# An antibody Fv against a BlaI/MecI/CopY family regulator

The target is a BlaI/MecI/CopY family transcriptional regulator from Streptomycetaceae. All structures and binding outcomes here are computed, not measured.

Target: MPSGLATRRRRPGTPGAEVLALLRSTRRALTARELLRSLGDDLAHSTVATVLSRMHDKGVLTRTKQGRSYAYAPVRTPRA

Starting design: VH: QVQLQQSAAELARPGASVKMSCKASGYTFTDHGIHWVKQRPGQGLEWIGYIYPGEDRTEYNQNFKDKTTLTADKSSSTAYMQLNSLTSEDSAVYYCARSQRGRGWDYWGQGTLVTVSA VL: DIVLTQSPASLAVSLGQRATISCRASESINVILGGSFNWFQQTPGQPPKLLIYGASNLASGVPARFSGSGSGTDFSLNIHPMEEDDTAMYFCQQGQFGLYTFGGGTKLEIK

In silico complex, binder last:
Amino acid sequence: MPSGLATRRRRPGTPGAEVLALLRSTRRALTARELLRSLGDDLAHSTVATVLSRMHDKGVLTRTKQGRSYAYAPVRTPRA
Amino acid sequence: QVQLQQSAAELARPGASVKMSCKASGYTFTDHGIHWVKQRPGQGLEWIGYIYPGEDRTEYNQNFKDKTTLTADKSSSTAYMQLNSLTSEDSAVYYCARSQRGRGWDYWGQGTLVTVSA
Amino acid sequence: DIVLTQSPASLAVSLGQRATISCRASESINVILGGSFNWFQQTPGQPPKLLIYGASNLASGVPARFSGSGSGTDFSLNIHPMEEDDTAMYFCQQGQFGLYTFGGGTKLEIK
Repeated sequence: MPSGLATRRRRPGTPGAEVLALLRSTRRALTARELLRSLGDDLAHSTVATVLSRMHDKGVLTRTKQGRSYAYAPVRTPRA
Repeated sequence: QVQLQQSAAELARPGASVKMSCKASGYTFTDHGIHWVKQRPGQGLEWIGYIYPGEDRTEYNQNFKDKTTLTADKSSSTAYMQLNSLTSEDSAVYYCARSQRGRGWDYWGQGTLVTVSA
Repeated sequence: DIVLTQSPASLAVSLGQRATISCRASESINVILGGSFNWFQQTPGQPPKLLIYGASNLASGVPARFSGSGSGTDFSLNIHPMEEDDTAMYFCQQGQFGLYTFGGGTKLEIK
């Protein structure tokens, strides 16, 4: 038997996987600040910003301007 | 061995300000957020806000945004909360708590009692 | 703000029996994100103590007779068997978008 039951703790996923899971759990785009609240009350802003920028550059996320920042959402996949 | 040691009880007059402290030990202070919580006698818990000392980044409950200021001193591993323009509604115990990403708020200070009396 | 409604406000349970405390959220909570929904215990004169994080994960040092369940808007804390040391206030909490709210609390005592 795996001994995973010896630890009750769930390991956090990579920041990118958690960003995507968080964005998919909501029906609206989120800013870096909103993502930091959920992911980063103990995570540096630069880490979240880097993840968002990379995911946008790869075509995984879209972004729209909201004030002086961007709100991010997953790229919609046509037809599932 | 993670500990959050809060400052002593405060007695203040209406209109004054108080500043309380939360000294952290047993971990890297800059790696974790510190949350602040208000509890009036016999009442529930209210979230005030947090500070992430690694970037001096703060977030506030809107109900407390004009009432409170959160700061941190990295050299002493101490978070501070200042309450302004005190009224009797501010009489409460105030707790600090450490966040741990993905695992809730695992360590709490012992609380600082604030009493506002005319 | 996401409102958390706990029930009951007060509960008396016989030693050895099961205690169940409910918490309903005004909006859906994504429990896949750790730290998004938590349970705390508070004995008089003490700070709150983390019991359950991420709806169902037992915090370090918490006895296995505590368990949490739920998803979406409906969450429960279960204590079985009830022991004398479990007399306390219990609070649910959410913070999935970094703005935290607590339930109103449930007072649990031995019948």

Numbering runs sequentially along each chain. Binder residues are marked heavy or light, and unmarked residues are the target's.

The starting Fv sits over the target loop running from Asp41 to Ala44. Heavy Gly33, heavy His35, heavy Ser99 and light Tyr100 hydrogen-bond to Asp41, while heavy Tyr52 lies along the loop. On a nearby helix, heavy Arg101 forms a salt bridge with Glu18, and light Phe97 rests against Leu22. Each mutant is compared with the baseline, the best design so far.

1. The first mutant is heavy Y52H+E59F+G102H plus light L33I. Heavy Tyr52 covers the loop, heavy Glu59 grazes Arg37, heavy Gly102 has no steady partner, and light Leu33 brushes Glu18 and Ala21. Under these swaps, the interface is predicted to strengthen, and they enter the baseline. Heavy His52 bonds to the Asp41 backbone, and heavy Phe59 lies against Arg33, Leu36 and Arg37. Heavy His102 bonds to Glu18, and light Ile33 meets Ala21 and Leu22. Broader helix contact plausibly helps, though no swap can take sole credit.

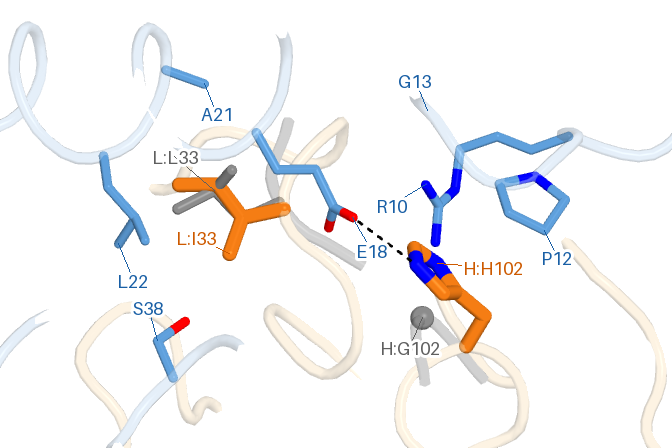
Light L33I and heavy G102H near Pro12, Glu18, Ala21 and Leu22, with old side chains gray, new ones orange and target residues blue. In every panel, a dashed line is a polar contact in that particular model; the text counts only contacts that most of the models share.

2. Heavy G33S replaces a glycine that holds Asp41 through its backbone alone. The swap makes for a better predicted binder and is kept. Heavy Ser33 hydrogen-bonds to both the side chain and the backbone of Asp41, and heavy His35 regains a bond there that the first mutant lacks. A small hydroxyl seems well suited to this closely surrounded carboxylate.

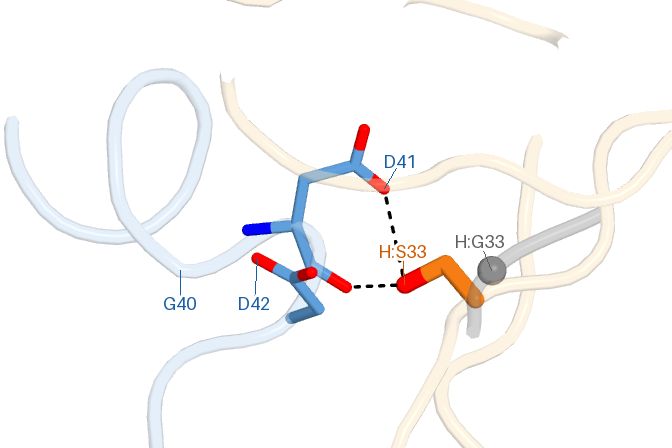
Heavy G33S beside Gly40, Asp41 and Asp42.

3. Next is heavy S33H+H52T+E55N plus light G98H. Heavy Ser33 holds Asp41, heavy His52 touches Asp42, heavy Glu55 contacts Ala44 and the His45 backbone, and light Gly98 skims Arg37 and Ser38. This set is computed to fall far short of the baseline. No reliable pose emerges. A histidine ring may crowd Asp41, but the other swaps could also contribute.

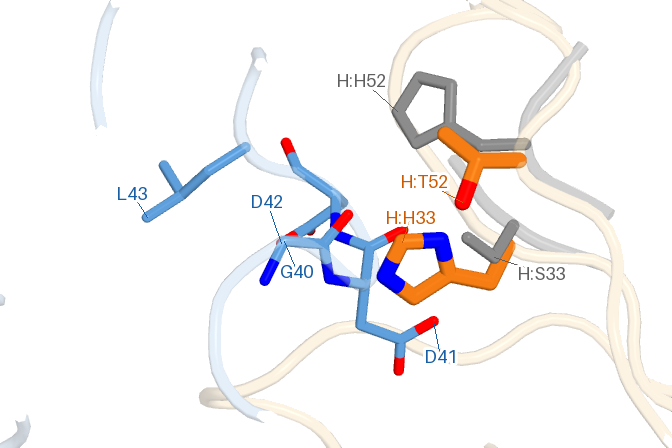
Heavy S33H+H52T laid onto the earlier design's pose, near Gly40 through Leu43.

4. Heavy T58Q changes a residue that only brushes Arg33. The binding outlook is likely neutral, so the baseline stands. Heavy Gln58 bonds to Arg33 through its backbone, which probably makes the side chain's identity unimportant.

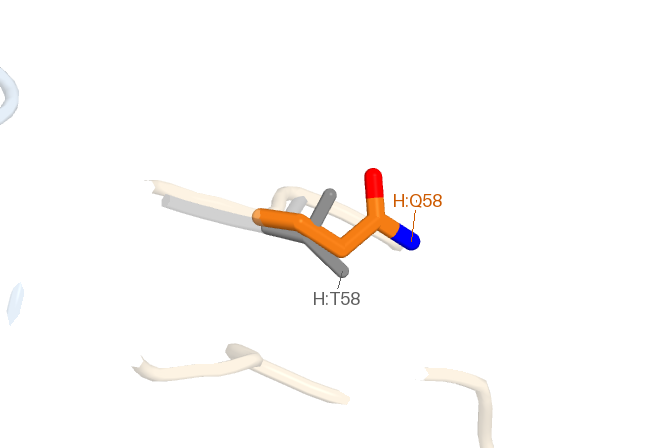
Heavy T58Q, with no target residue close enough to draw.

5. Consider heavy Y50N+E55S+F59I+R101G. Heavy Tyr50 touches Asp41 and the Arg37 backbone, heavy Glu55 reaches Ala44 and His45, and heavy Phe59 covers Arg33 and Arg37. Heavy Arg101 links Glu18 to Asp42 and Leu43. The combination is predicted to hurt binding badly, and the mutant has no dependable placement. Removing the arginine's positive charge from an acidic patch is one plausible cause.

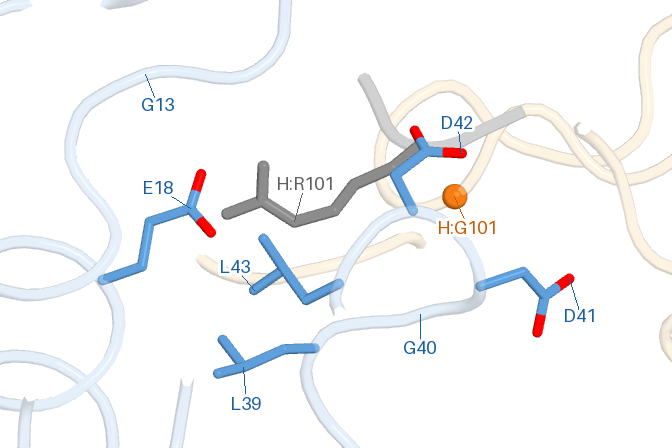
Heavy R101G near Glu18 and Leu39 through Leu43.

6. Heavy E55I+R101N plus light G98Q again alters the His45 backbone bond, the Glu18 salt bridge and the glycine beside Arg37 and Ser38. For binding, the mutant is expected to be far inferior to the baseline. Its position on the target is unresolved. Isoleucine cannot make the side-chain hydrogen bond, and asparagine lacks arginine's charge and reach, so either loss could matter.

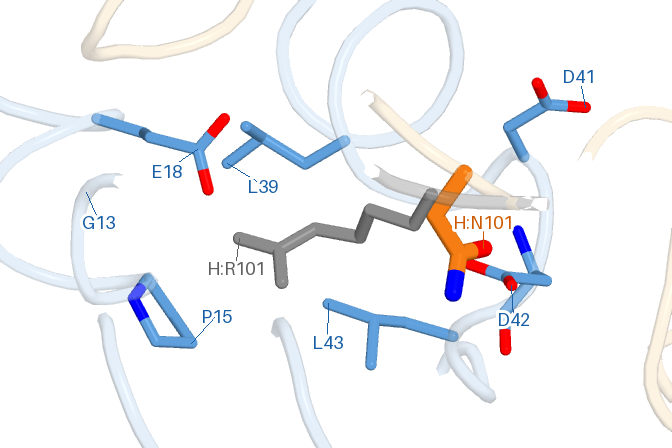
Heavy R101N laid onto the earlier design's pose, near Glu18, Asp42 and Leu43.

7. Now take heavy E55L+T58E+F59M plus light Y100G. Heavy Glu55 bonds to His45 and heavy Phe59 covers Arg33 and Arg37, while heavy Thr58 and light Tyr100 just reach Arg33 and Asp41, respectively. Under these swaps, the modelled interface becomes much weaker. Heavy Leu55 rests on Asp42 and Ala44 without the His45 bond, and the other new residues find no lasting partner. Losing that bond and the aromatic cover may loosen the whole site.

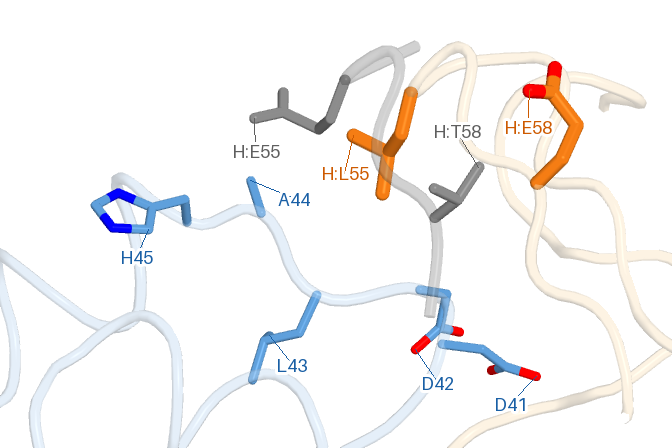
Heavy E55L+T58E, shown with Asp41 through His45.

8. Heavy S33Y replaces the serine that hydrogen-bonds to Asp41. The swap makes for a much worse predicted binder, with no trustworthy pose. Tyrosine also has a hydroxyl, but carries it beyond a bulky ring. Since glycine and serine both fit here, lack of room is the likely problem.

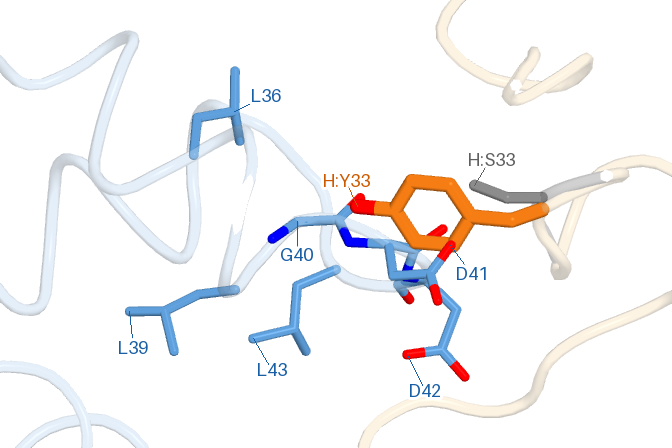
Heavy S33Y laid onto the earlier design's pose, near Leu36 and Leu39 through Leu43.

9. This mutant combines heavy H35Q+S99D with light I32V+G98A. Heavy His35 and heavy Ser99 both bond to Asp41, light Ile32 grazes the Glu18 helix, and light Gly98 skims Arg37 and Ser38. Its predicted standing is far below the baseline, and it finds no convincing pose. An aspartate placed beside Asp41 could repel it, though that swap is not isolated.

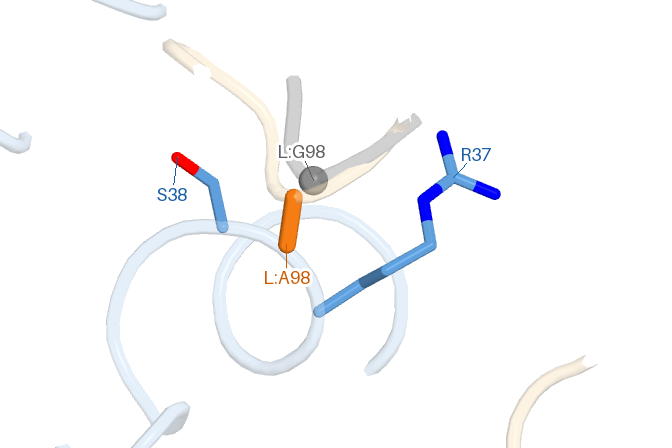
Light G98A laid onto the earlier design's pose, beside Arg37 and Ser38.

10. Heavy S33G+H52Y+Q100E restores two starting residues and adds a charge. Heavy Ser33 holds Asp41, heavy His52 touches Asp42, and heavy Gln100 only grazes Asp42. The predicted binding outlook is strongly negative. Heavy Tyr52 covers the loop again, but heavy Gly33 keeps only a backbone bond. The missing hydroxyl probably costs something, as may the acid of heavy Glu100 near Asp42.

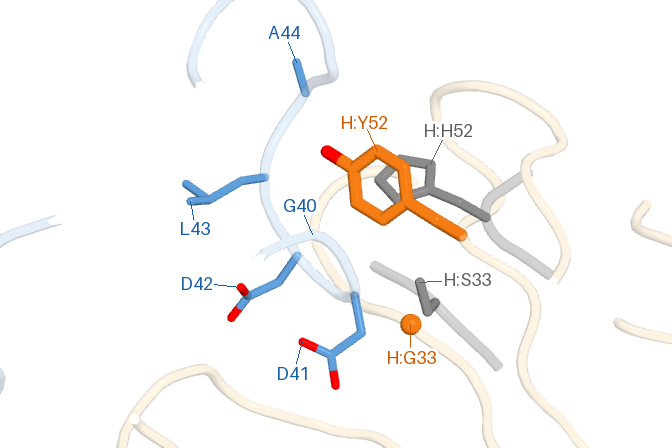
Heavy H52Y+S33G beside Gly40 through Ala44.

11. Consider heavy H52Y+F59E plus light G34P+F97N. Heavy His52 touches Asp42, and heavy Phe59 covers Arg33 and Arg37. Light Gly34 bonds to Glu18 through its backbone, and light Phe97 contacts Leu22, Ser25 and Arg37. These swaps are predicted to hurt binding greatly. Heavy Glu59 gains a salt bridge with Arg37 and light Asn97 bonds to Ser38, but light Pro34, lacking a backbone NH, loses the Glu18 bond. The new polar contacts apparently cannot repay that loss and the departure of both phenylalanines.

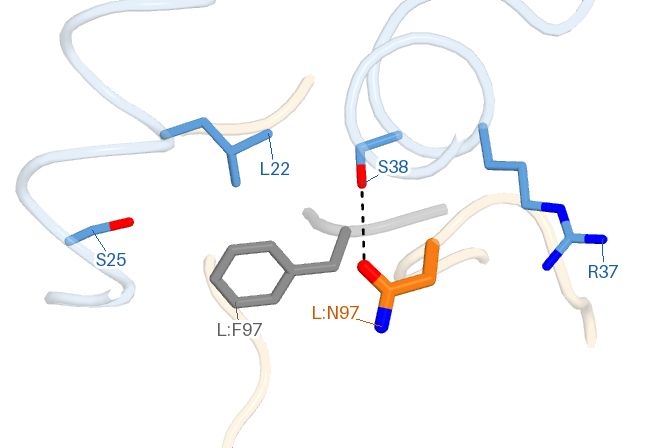
Light F97N near Leu22, Ser25, Arg37 and Ser38.

12. Next comes heavy Y50N+H52F+S99G. Heavy Tyr50 touches Asp41 and the Arg37 backbone, heavy His52 touches Asp42, and heavy Ser99 bonds to Asp41. For binding, the mutant is expected to be superior to the baseline, and it takes over. Heavy Phe52 lies against Asp41 and Asp42, and heavy Arg101 adds a salt bridge with Asp42, while heavy Asn50 and heavy Gly99 hardly reach Asp41. The smaller residues may let the loop settle, but their effects cannot be separated from the new ring's. Heavy Y50N also appears in mutant 5, so its companions evidently matter.

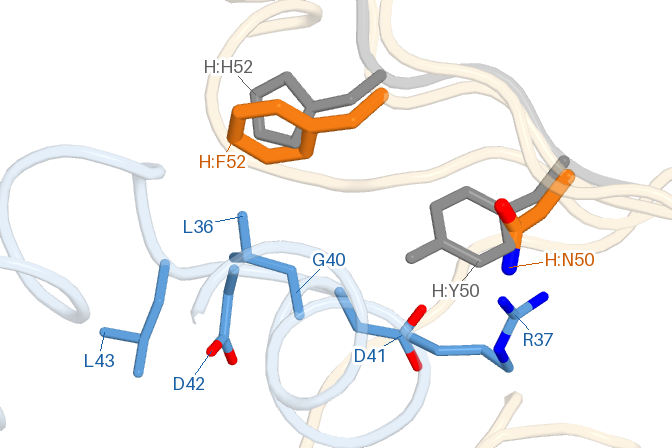
Heavy H52F+Y50N near Arg37, Asp41 and Asp42.

13. This mutant is heavy F52E plus light I32G+F97Y. Heavy Phe52 covers both loop aspartates, light Ile32 has no steady contact, and light Phe97 rests on Leu22. Under these swaps, the interface is predicted to become far weaker, with no clear pose. Repulsion between heavy Glu52 and the aspartates is a reasonable suspect.

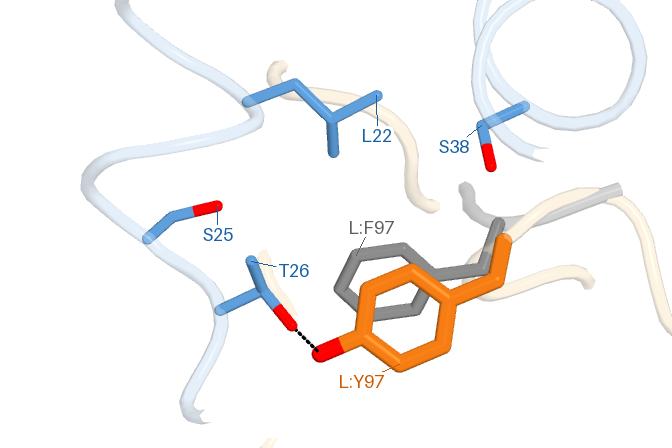
Light F97Y near Leu22, Ser25, Thr26 and Ser38.

14. Now take heavy F59L+G99D+R101K plus light N57V. Heavy Phe59 covers Arg33, Leu36 and Arg37, and heavy Arg101 bridges Glu18 and Asp42. Heavy Gly99 and light Asn57 graze Asp41 and Arg8, respectively. The set makes for a much poorer predicted binder, again without a reliable placement. As in mutant 9, an aspartate may be unwelcome near Asp41, and lysine may not span two acids as arginine does.

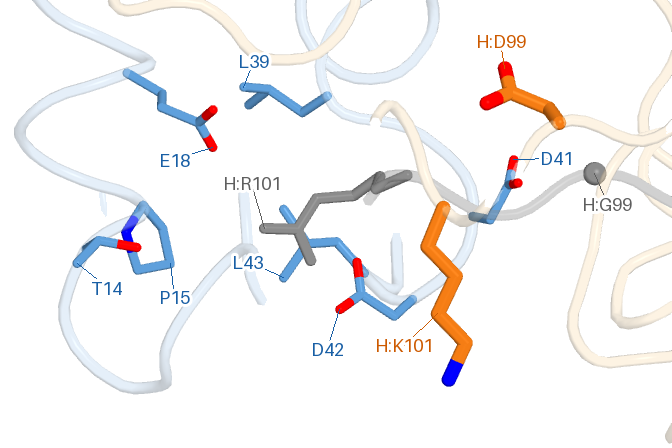
Heavy R101K+G99D near Glu18, Asp41 and Asp42.

15. Heavy F59E replaces the ring lying across Arg33, Leu36 and Arg37. It is computed to underperform the baseline. Heavy Glu59 forms a salt bridge with Arg37 but leaves Arg33 and Leu36, and heavy Thr58 loses its backbone bond to Arg33. Covering the leucine and the arginines' nonpolar stems seems worth more than one charge pair.

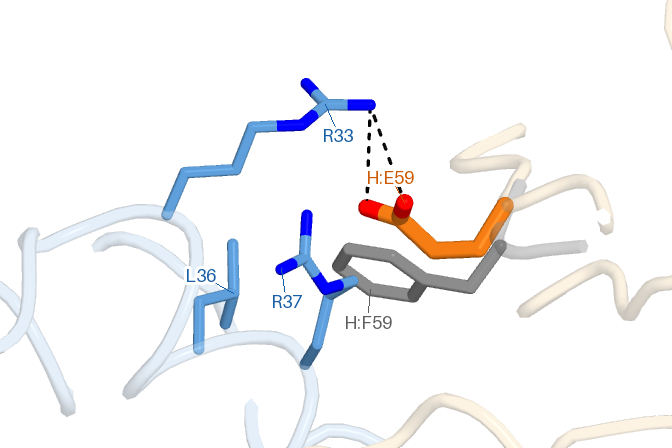
Heavy F59E beside Arg33, Leu36 and Arg37.

The best design is mutant 12, which carries heavy G33S+Y50N+Y52F+E59F+S99G+G102H plus light L33I. It has a confidently modelled interface and is predicted to bind far better than the starting design.

Final design: VH: QVQLQQSAAELARPGASVKMSCKASGYTFTDHSIHWVKQRPGQGLEWIGNIFPGEDRTFYNQNFKDKTTLTADKSSSTAYMQLNSLTSEDSAVYYCARGQRHRGWDYWGQGTLVTVSA VL: DIVLTQSPASLAVSLGQRATISCRASESINVIIGGSFNWFQQTPGQPPKLLIYGASNLASGVPARFSGSGSGTDFSLNIHPMEEDDTAMYFCQQGQFGLYTFGGGTKLEIK

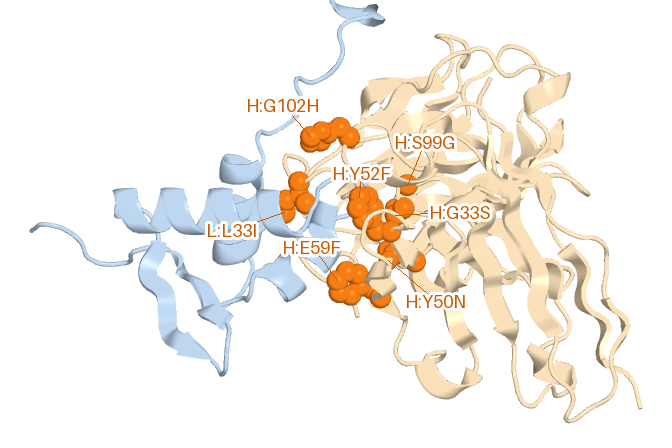
The final complex, with the target pale blue, the binder pale orange and side chains that differ from the start as orange spheres.

The predictions favor a binder built around Asp41, with a small hydrogen-bond donor at heavy 33, support from heavy His35, and heavy Phe52 over the loop. They also favor an aromatic ring at heavy 59 across Arg33, Leu36 and Arg37. Single swaps support the choices at heavy 33 and heavy 59, while the rest come from combinations. Heavy Arg101 and heavy His102 suit the acidic patch around Glu18, and heavy Glu55 and heavy Arg57 hold the backbone in and beside the loop. Nonpolar light Ile33 and light Phe97 cover Ala21 and Leu22. The predictions argue against bulk at heavy 33 and trading the heavy 59 ring for an acid. More tentatively, they discourage replacing heavy Glu55 or heavy Arg101, or adding negative charge near Asp41 and Asp42.